The target was a DUF4232 domain-containing protein from Actinomycetes: MSSTPGAPAACQSSDLGASLNSGDGGAAGSQLPNLVLANIGTQTCTLRGYPGVSFVGNNNGTQLGASGVQVDQSSVQTVTLAPRAAAVSHLRIVQASNFPSDKCQPAAADGLRIYPPDQTAALFVQSSSFTACTNDALALISVGPMEPSS

The starting binder was a 125-residue nanobody (VHH): QVQLVESGGGSVQAGGSLRLSCVASGDTLSILDMGWFRQAPGKEREGVAALTGEYGIKYYADSVKGRFTVSLDNAKNTVYLQMNSLKPEDTALYYCAAQTGTTLLDFMRGVAPYWGQGTQVTVSA

Structure prediction before any mutation:
């Protein structure tokens, strides 16, 4: 294994825990939760870029609808996480009821599947708060870049 | 000092459910994480599930993912373990633990200053 001395490595999925908080509440037919990625491991690591975010359902990890779309492209930064520190991604999740049901094809989500930036191993955040649109032409989730928690 | 008291253990047939409770008292504001461990006869104690107080991060051993759920009632200083789809191999003495100064992964390896007395869970075939 080759390593660069002195610089913290990128956070791996196994070093991170994910959760949601309600953030700023709701706005104009959307929920605005914050996705929290916290360093649950023993080493400082870094996050840079966007998490992958999608609804999953059917109690089997089936993705429901479109993956989240990245927003706020100009504010990408590297966040350094010591053990127990966290970074946030601000999400906007459009209410499925804003669309006719024959367009949306709504389904209750079991929660969110999360890929930390540049990772292929997913994390899961259980939540019964969301209804997905299974029509993947409708992107309900907007995903901000990882940023320091306030 | 923190005291932890478990309850909710018992006997159940395979496929059944139980809910364990752990009430924390004393210096509860110092607690960073709470969690559940278990020890079957002749085996080492293993971490089952944990929850961070600060961010609400939940961690589960692979053997229980999808079947067990940890949750916290902040108003009652109580952590719960909901155990569904129980199997005979889940039979063990279940302990509540709390930690105040280490990482969640070290906690899941059993690094904790505060432990309950344990509550027995027995799952018959």
């Amino acid at each position: 294994m080759s390593s660069t001395p002195g610089a913290p490595a990128a956070c791996q999925s196994s070093d991170l825990g994910a959760s949601l908080n309600s953030g700023d509440g709701g706005a104009a037919g959307s929920q605005l939760p914050n996705l929290v990625l916290a360093n649950i491991g023993t080493q400082t690591c870094t996050l840079r870029g966007y998490p992958g975010v999608s609804f999953v359902g059917n109690n089997n990890g089936t993705q429901l609808g479109a993956s989240g779309v990245q927003v706020d492209q100009s504010s990408v930064q590297t966040v350094t996480l010591a053990p127990r520190a966290a970074a946030v991604s601000h999400l906007r999740i459009v209410q499925a009821s804003n669309f006719p049901s024959d367009k949306c094809q709504p389904a209750a989500a079991d929660g969110l599947r999360i890929y930390p930036p540049d990772q292929t191993a997913a994390l899961f955040v259980q939540s019964s708060s969301f209804t997905a649109c299974t029509n993947d032409a409708l992107a309900l989730i907007s995903v901000g870049p990882m940023e320091p928690s306030s | 000092q923190v005291q932890l008291v478990e309850s909710g253990g018992g006997s159940v047939q395979a496929g059944g459910s139980l809910r364990l409770s752990c009430v924390a008292s004393g210096d509860t504001l110092s607690i960073l994480d709470m969690g559940w461990f278990r020890q079957a006869p002749g085996k080492e104690r293993e971490g089952v599930a944990a929850l961070t107080g600060e961010y609400g991060i939940k961690y589960y051993a692979d053997s229980v993912k999808g079947r067990f759920t940890v949750s916290l009632d902040n108003a009652k200083n109580t952590v719960y373990l909901q155990m569904n789809s129980l199997k005979p191999e889940d039979t063990a003495l279940y302990y509540c633990a709390a930690q105040t100064g280490t990482t969640l992964l070290d906690f899941m390896r059993g690094v904790a200053p505060y432990w309950g007395q344990g509550t027995q869970v027995t799952v018959s075939a």

The site comprised target strands bearing G17 to S19, V36, A38 and R84 to A86, and a loop at I40 to T42. The binder's CDR1 met target R84, CDR2 lay across the strands, and CDR3 reached both R84 and the loop. Numbering is sequential along each chain, not by an antibody scheme, and all mutations were in the binder. All structures and binding effects described here were computed, not measured.

The first step, E54D/A112E, changed CDR2 and CDR3 residues that had no stable target contact. With these mutations, predicted binding stayed about the same, and the starting design remained the current lead. D54 gained a salt bridge to target R84, while E112 made no steady contact. The contacts did not explain why the new bridge brought no net gain.

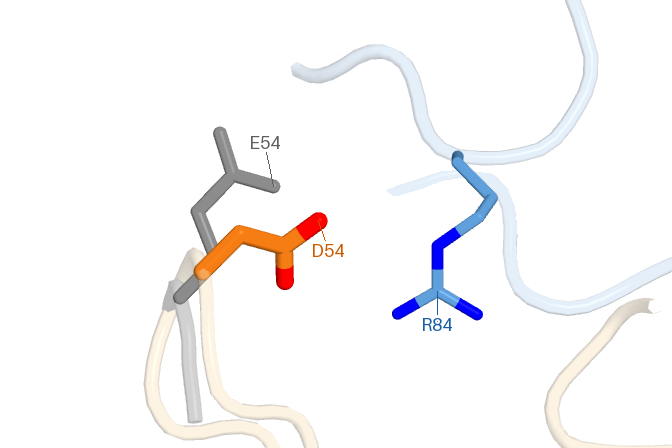
E54D is shown with target R84, with the old side chain gray, the new one orange and the target residue blue. Here and below, any dashes link polar atoms that lie close in one sampled model; the text counts only contacts that most of the models share.

L32R/T102W replaced a CDR1 leucine that packed against target R84 and a CDR3 threonine joined to it by a backbone hydrogen bond. The prediction made this pair a loser by a wide margin. The variant could not be placed reliably on the target. Repulsion between the arginines, the bulk of tryptophan, or both may have been responsible.

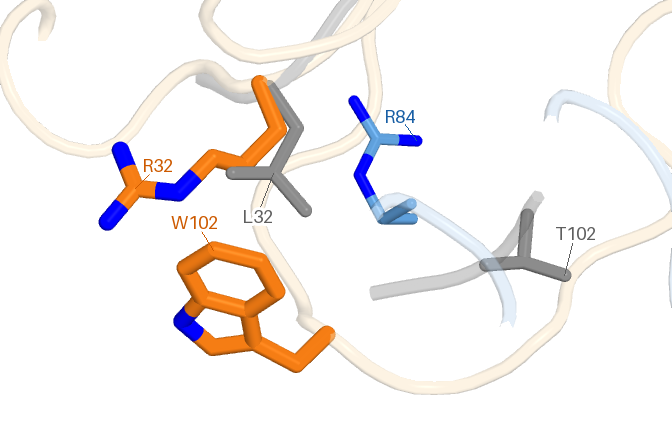
L32R/T102W is overlaid on the earlier pose beside target R84.

T102V/L104T altered the same threonine and a CDR3 leucine that rested against target I40. The pair was computed to be strongly unfavorable for binding, and no dependable complex emerged. Valine kept threonine's shape but lacked its hydroxyl, while the smaller, more polar T104 probably covered target I40 less well.

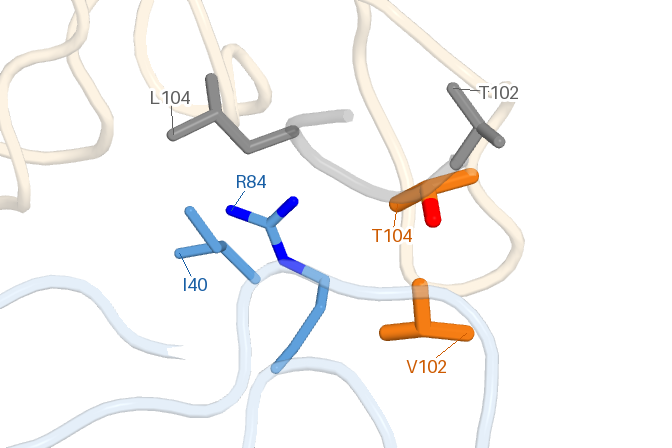
T102V/L104T is overlaid on the earlier pose beside target I40 and R84.

Y55F/I57F changed CDR2, where Y55 had a backbone hydrogen bond to target S19 and packed against V36, A38 and A86, and the binder's I57 covered target G17 to S19 and A38. In the modelled complex, this was a sharply affinity-reducing change. The binding orientation became uncertain. The tyrosine hydroxyl may have mattered, or a ring at position 57 may have been too large to lie against the strand.

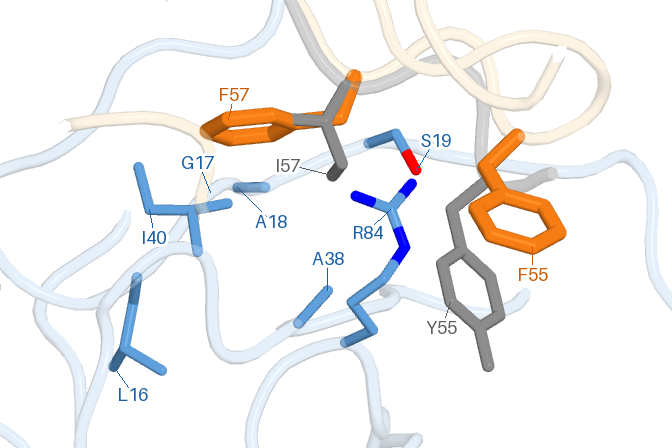
Y55F/I57F is overlaid on the earlier pose among target L16, G17, A18, S19, A38, I40 and R84.

G56N/T102W replaced a CDR2 glycine that grazed target S19 and the threonine bonded to target R84. Given these mutations, the variant was expected to fall far short of the current lead in binding. Its contacts could not be assigned. T102W had now appeared in two large losses, suggesting a poor fit for tryptophan, although losing glycine's flexibility could also have strained CDR2.

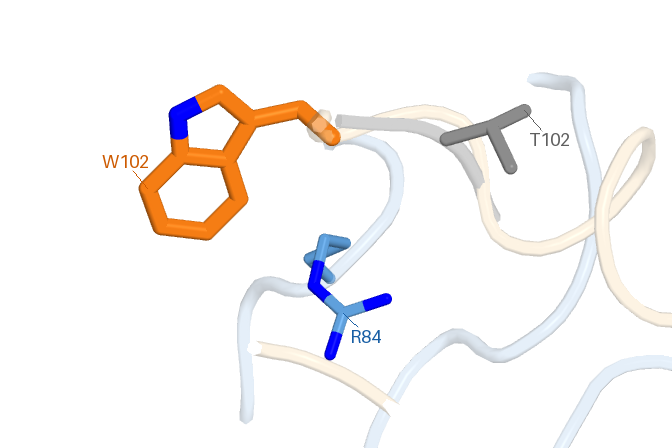
T102W is overlaid on the earlier pose beside target R84.

The next step was T28I/G53R, at CDR1 and CDR2 positions with no persistent target contact. Relative to the current lead, predicted affinity was raised, and both mutations were carried forward. Neither new residue touched the target steadily, so the effect may have been indirect, perhaps through loop shape. In the new lead, the binder's E54 formed a salt bridge with target R84, and its Y55 no longer packed against target A38.

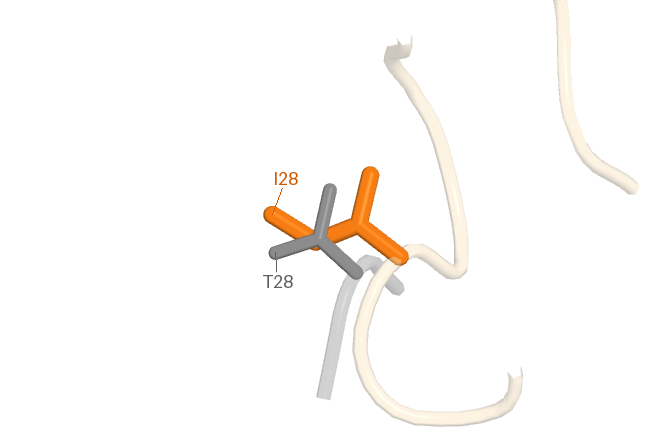
T28I is shown with no target residue close enough to be drawn.

L32A/D33L changed the leucine lying against target R84 and the CDR1 aspartate that formed a salt bridge with it. When these mutations were made, predicted binding went down steeply. No reliable arrangement was found, plausibly because alanine offered the arginine less packing surface and leucine could not pair with its charge.

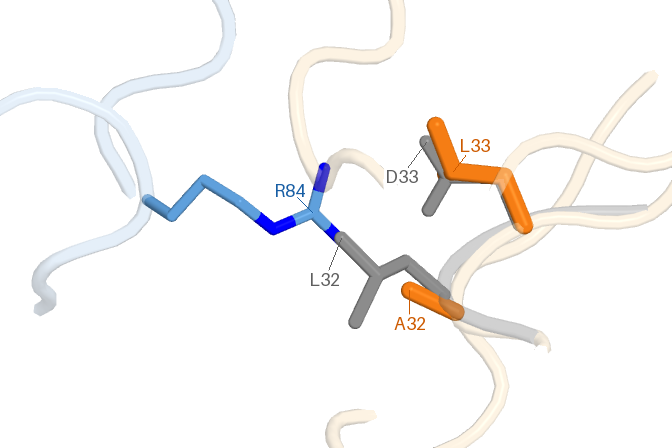
L32A/D33L is overlaid on the earlier pose beside target R84.

Y55D/I57L replaced the tyrosine contacting target S19, V36 and A86 and the isoleucine over target G17 to S19 and A38. This pair was a heavy loser in predicted binding and left the binder's placement unresolved. A short, charged aspartate probably suited the nonpolar patch poorly, and leucine's different branching may have disturbed the fit along the strand.

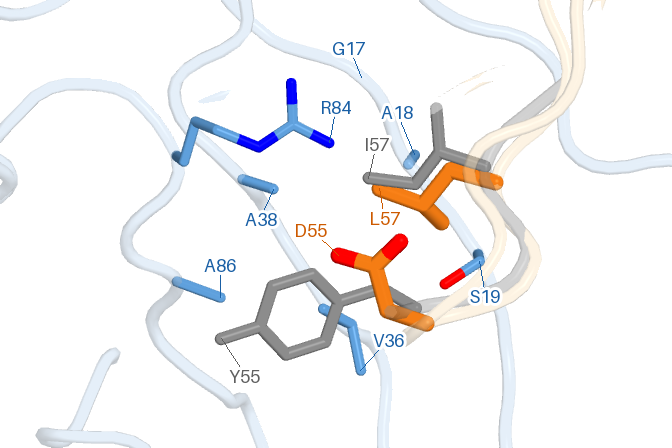
Y55D/I57L is overlaid on the earlier pose among target G17, A18, S19, V36, A38, R84 and A86.

L32Y/T102L enlarged the residues that met target R84 through packing and a backbone hydrogen bond, respectively. The combination was predicted to be highly unfavorable for binding. No trustworthy interface was obtained. Tyrosine may have crowded the arginine, although the leucine could also have contributed.

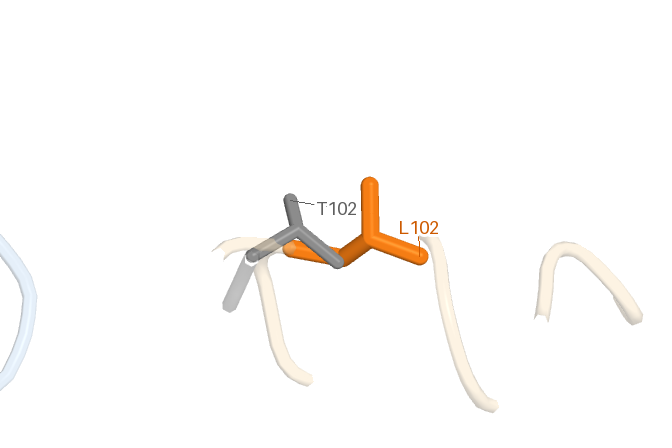
T102L is overlaid on the earlier pose, with no target residue near enough to be drawn.

T102L/P113V changed the threonine bonded to target R84 and a CDR3 proline with no lasting target contact. For the modelled complex, this was an affinity-reducing change. L102 retained the backbone hydrogen bond, so the contacts did not account for the loss. The threonine or the rigid proline may have helped shape CDR3.

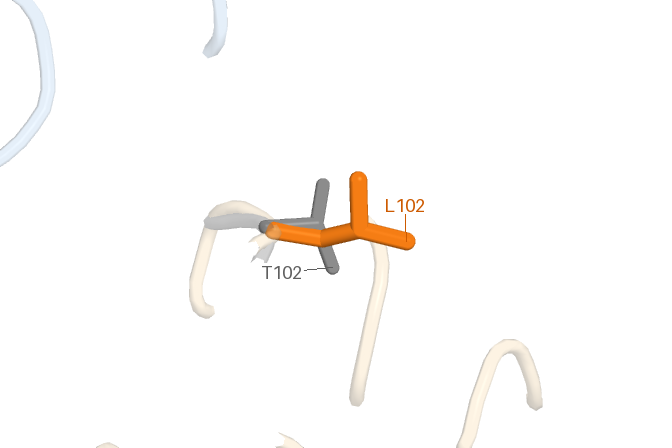
T102L is shown with no target residue within drawing distance.

Y55W/L104E replaced the tyrosine at target S19, V36 and A86 and the leucine on target I40. With this pair, the variant was expected to bind far less well than the current lead. Its position on the target was uncertain. Glutamate was probably a poor partner for nonpolar I40, and tryptophan may have overfilled the tyrosine's space.

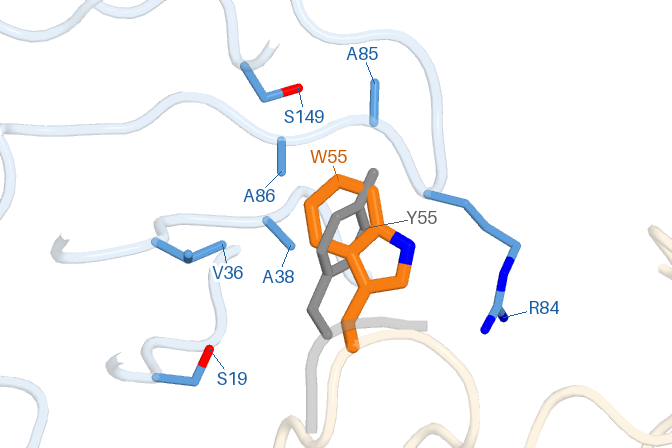
Y55W is overlaid on the earlier pose among target S19, V36, A38, R84, A85, A86 and S149.

Y55I/T102N changed the same tyrosine on the target strands and the threonine bonded to target R84. Compared with the current lead, computed affinity was greatly lowered, and the new contacts could not be established. Isoleucine may have lacked the ring's reach and flat surface, while asparagine, though polar, lacked threonine's branching next to the backbone.

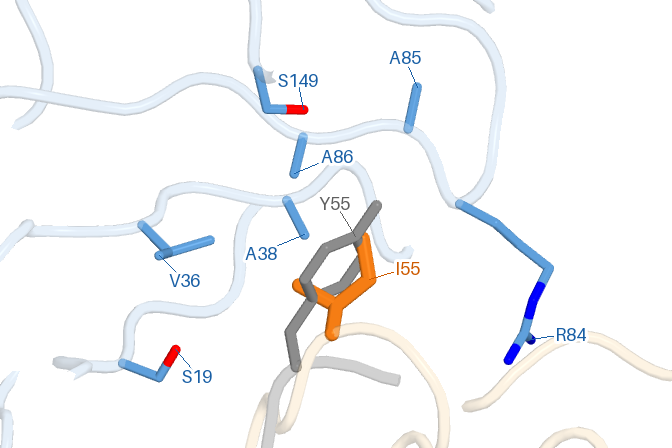
Y55I is shown among target S19, V36, A38, R84, A85, A86 and S149.

D33Q/Q99Y altered the aspartate paired with target R84 and a CDR3 glutamine that only brushed that arginine. Making these mutations sent predicted binding far down, with no well-defined complex. As with D33L, loss of the negative charge was a likely cause, but the added tyrosine could also have obstructed the arginine.

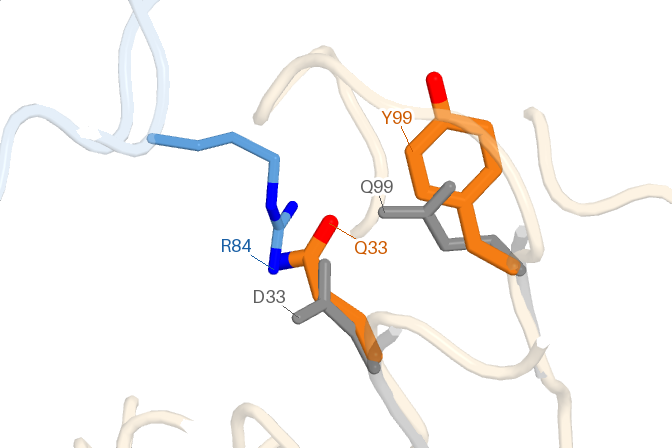
D33Q/Q99Y is overlaid on the earlier pose beside target R84.

D33E/Y55A lengthened the acid bridging to target R84 and truncated the tyrosine at target S19, V36 and A86. The calculation marked this pair as a substantial loser for binding. It yielded no reliable geometry. Removing the ring probably cost nonpolar packing, and glutamate, despite keeping the charge, may have misplaced it.

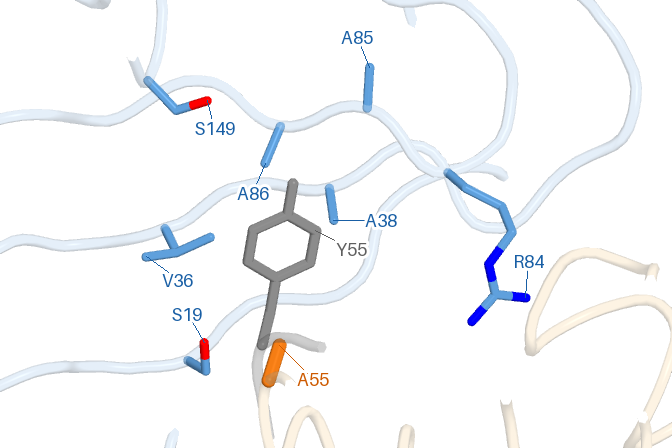
Y55A is overlaid on the earlier pose among target S19, V36, A38, R84, A85, A86 and S149.

E54D/D106T shortened the glutamate that now bridged to target R84 and replaced a CDR3 aspartate in marginal contact with target T42. The pair was predicted to be favorable for binding, and the variant became the current lead. D54 kept the salt bridge, and T106 still only grazed target T42. The shorter acid may have held the bridge more rigidly, but E54D had brought no net gain alongside A112E in the starting design, so the benefit could have depended on the new background or on D106T.

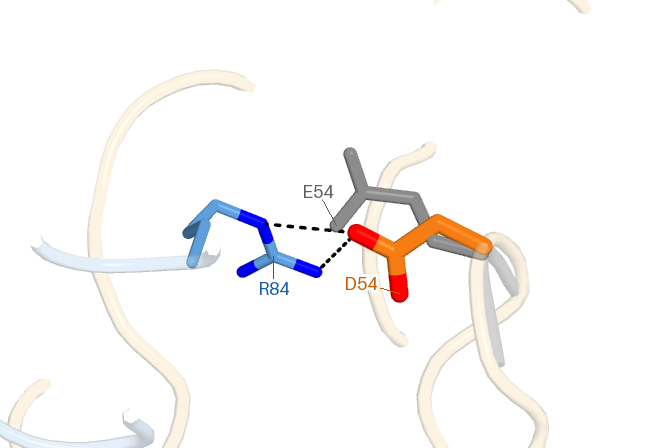
E54D is shown with target R84.

The best design carried T28I/G53R/E54D/D106T, had a confidently modelled interface, and was predicted to bind far better than the start: QVQLVESGGGSVQAGGSLRLSCVASGDILSILDMGWFRQAPGKEREGVAALTRDYGIKYYADSVKGRFTVSLDNAKNTVYLQMNSLKPEDTALYYCAAQTGTTLLTFMRGVAPYWGQGTQVTVSA

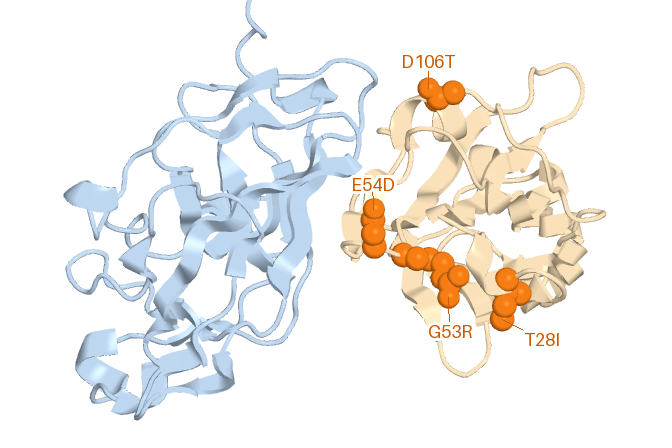
The final complex is shown with the target pale blue, the binder pale orange and the side chains that differ from the start as orange spheres.

Overall, the predictions favored surrounding target R84 with short acids at binder positions 33 and 54, leucine at 32 and threonine at 102. On the target strands, they favored the binder's aromatic Y55 and branched, nonpolar I57. The target's I40 to T42 loop was covered by binder Y59, T103, L104 and L105, a largely nonpolar set, with a hydrogen bond between the backbones of L105 and target I40. Because mutations came in pairs, these individual preferences remained inferences. The predictions argued against neutralizing D33, enlarging positions 32 or 102, making 104 polar, or replacing Y55 and I57 even with similar residues. Predicted gains came from keeping the original contact residues and adjusting positions around them.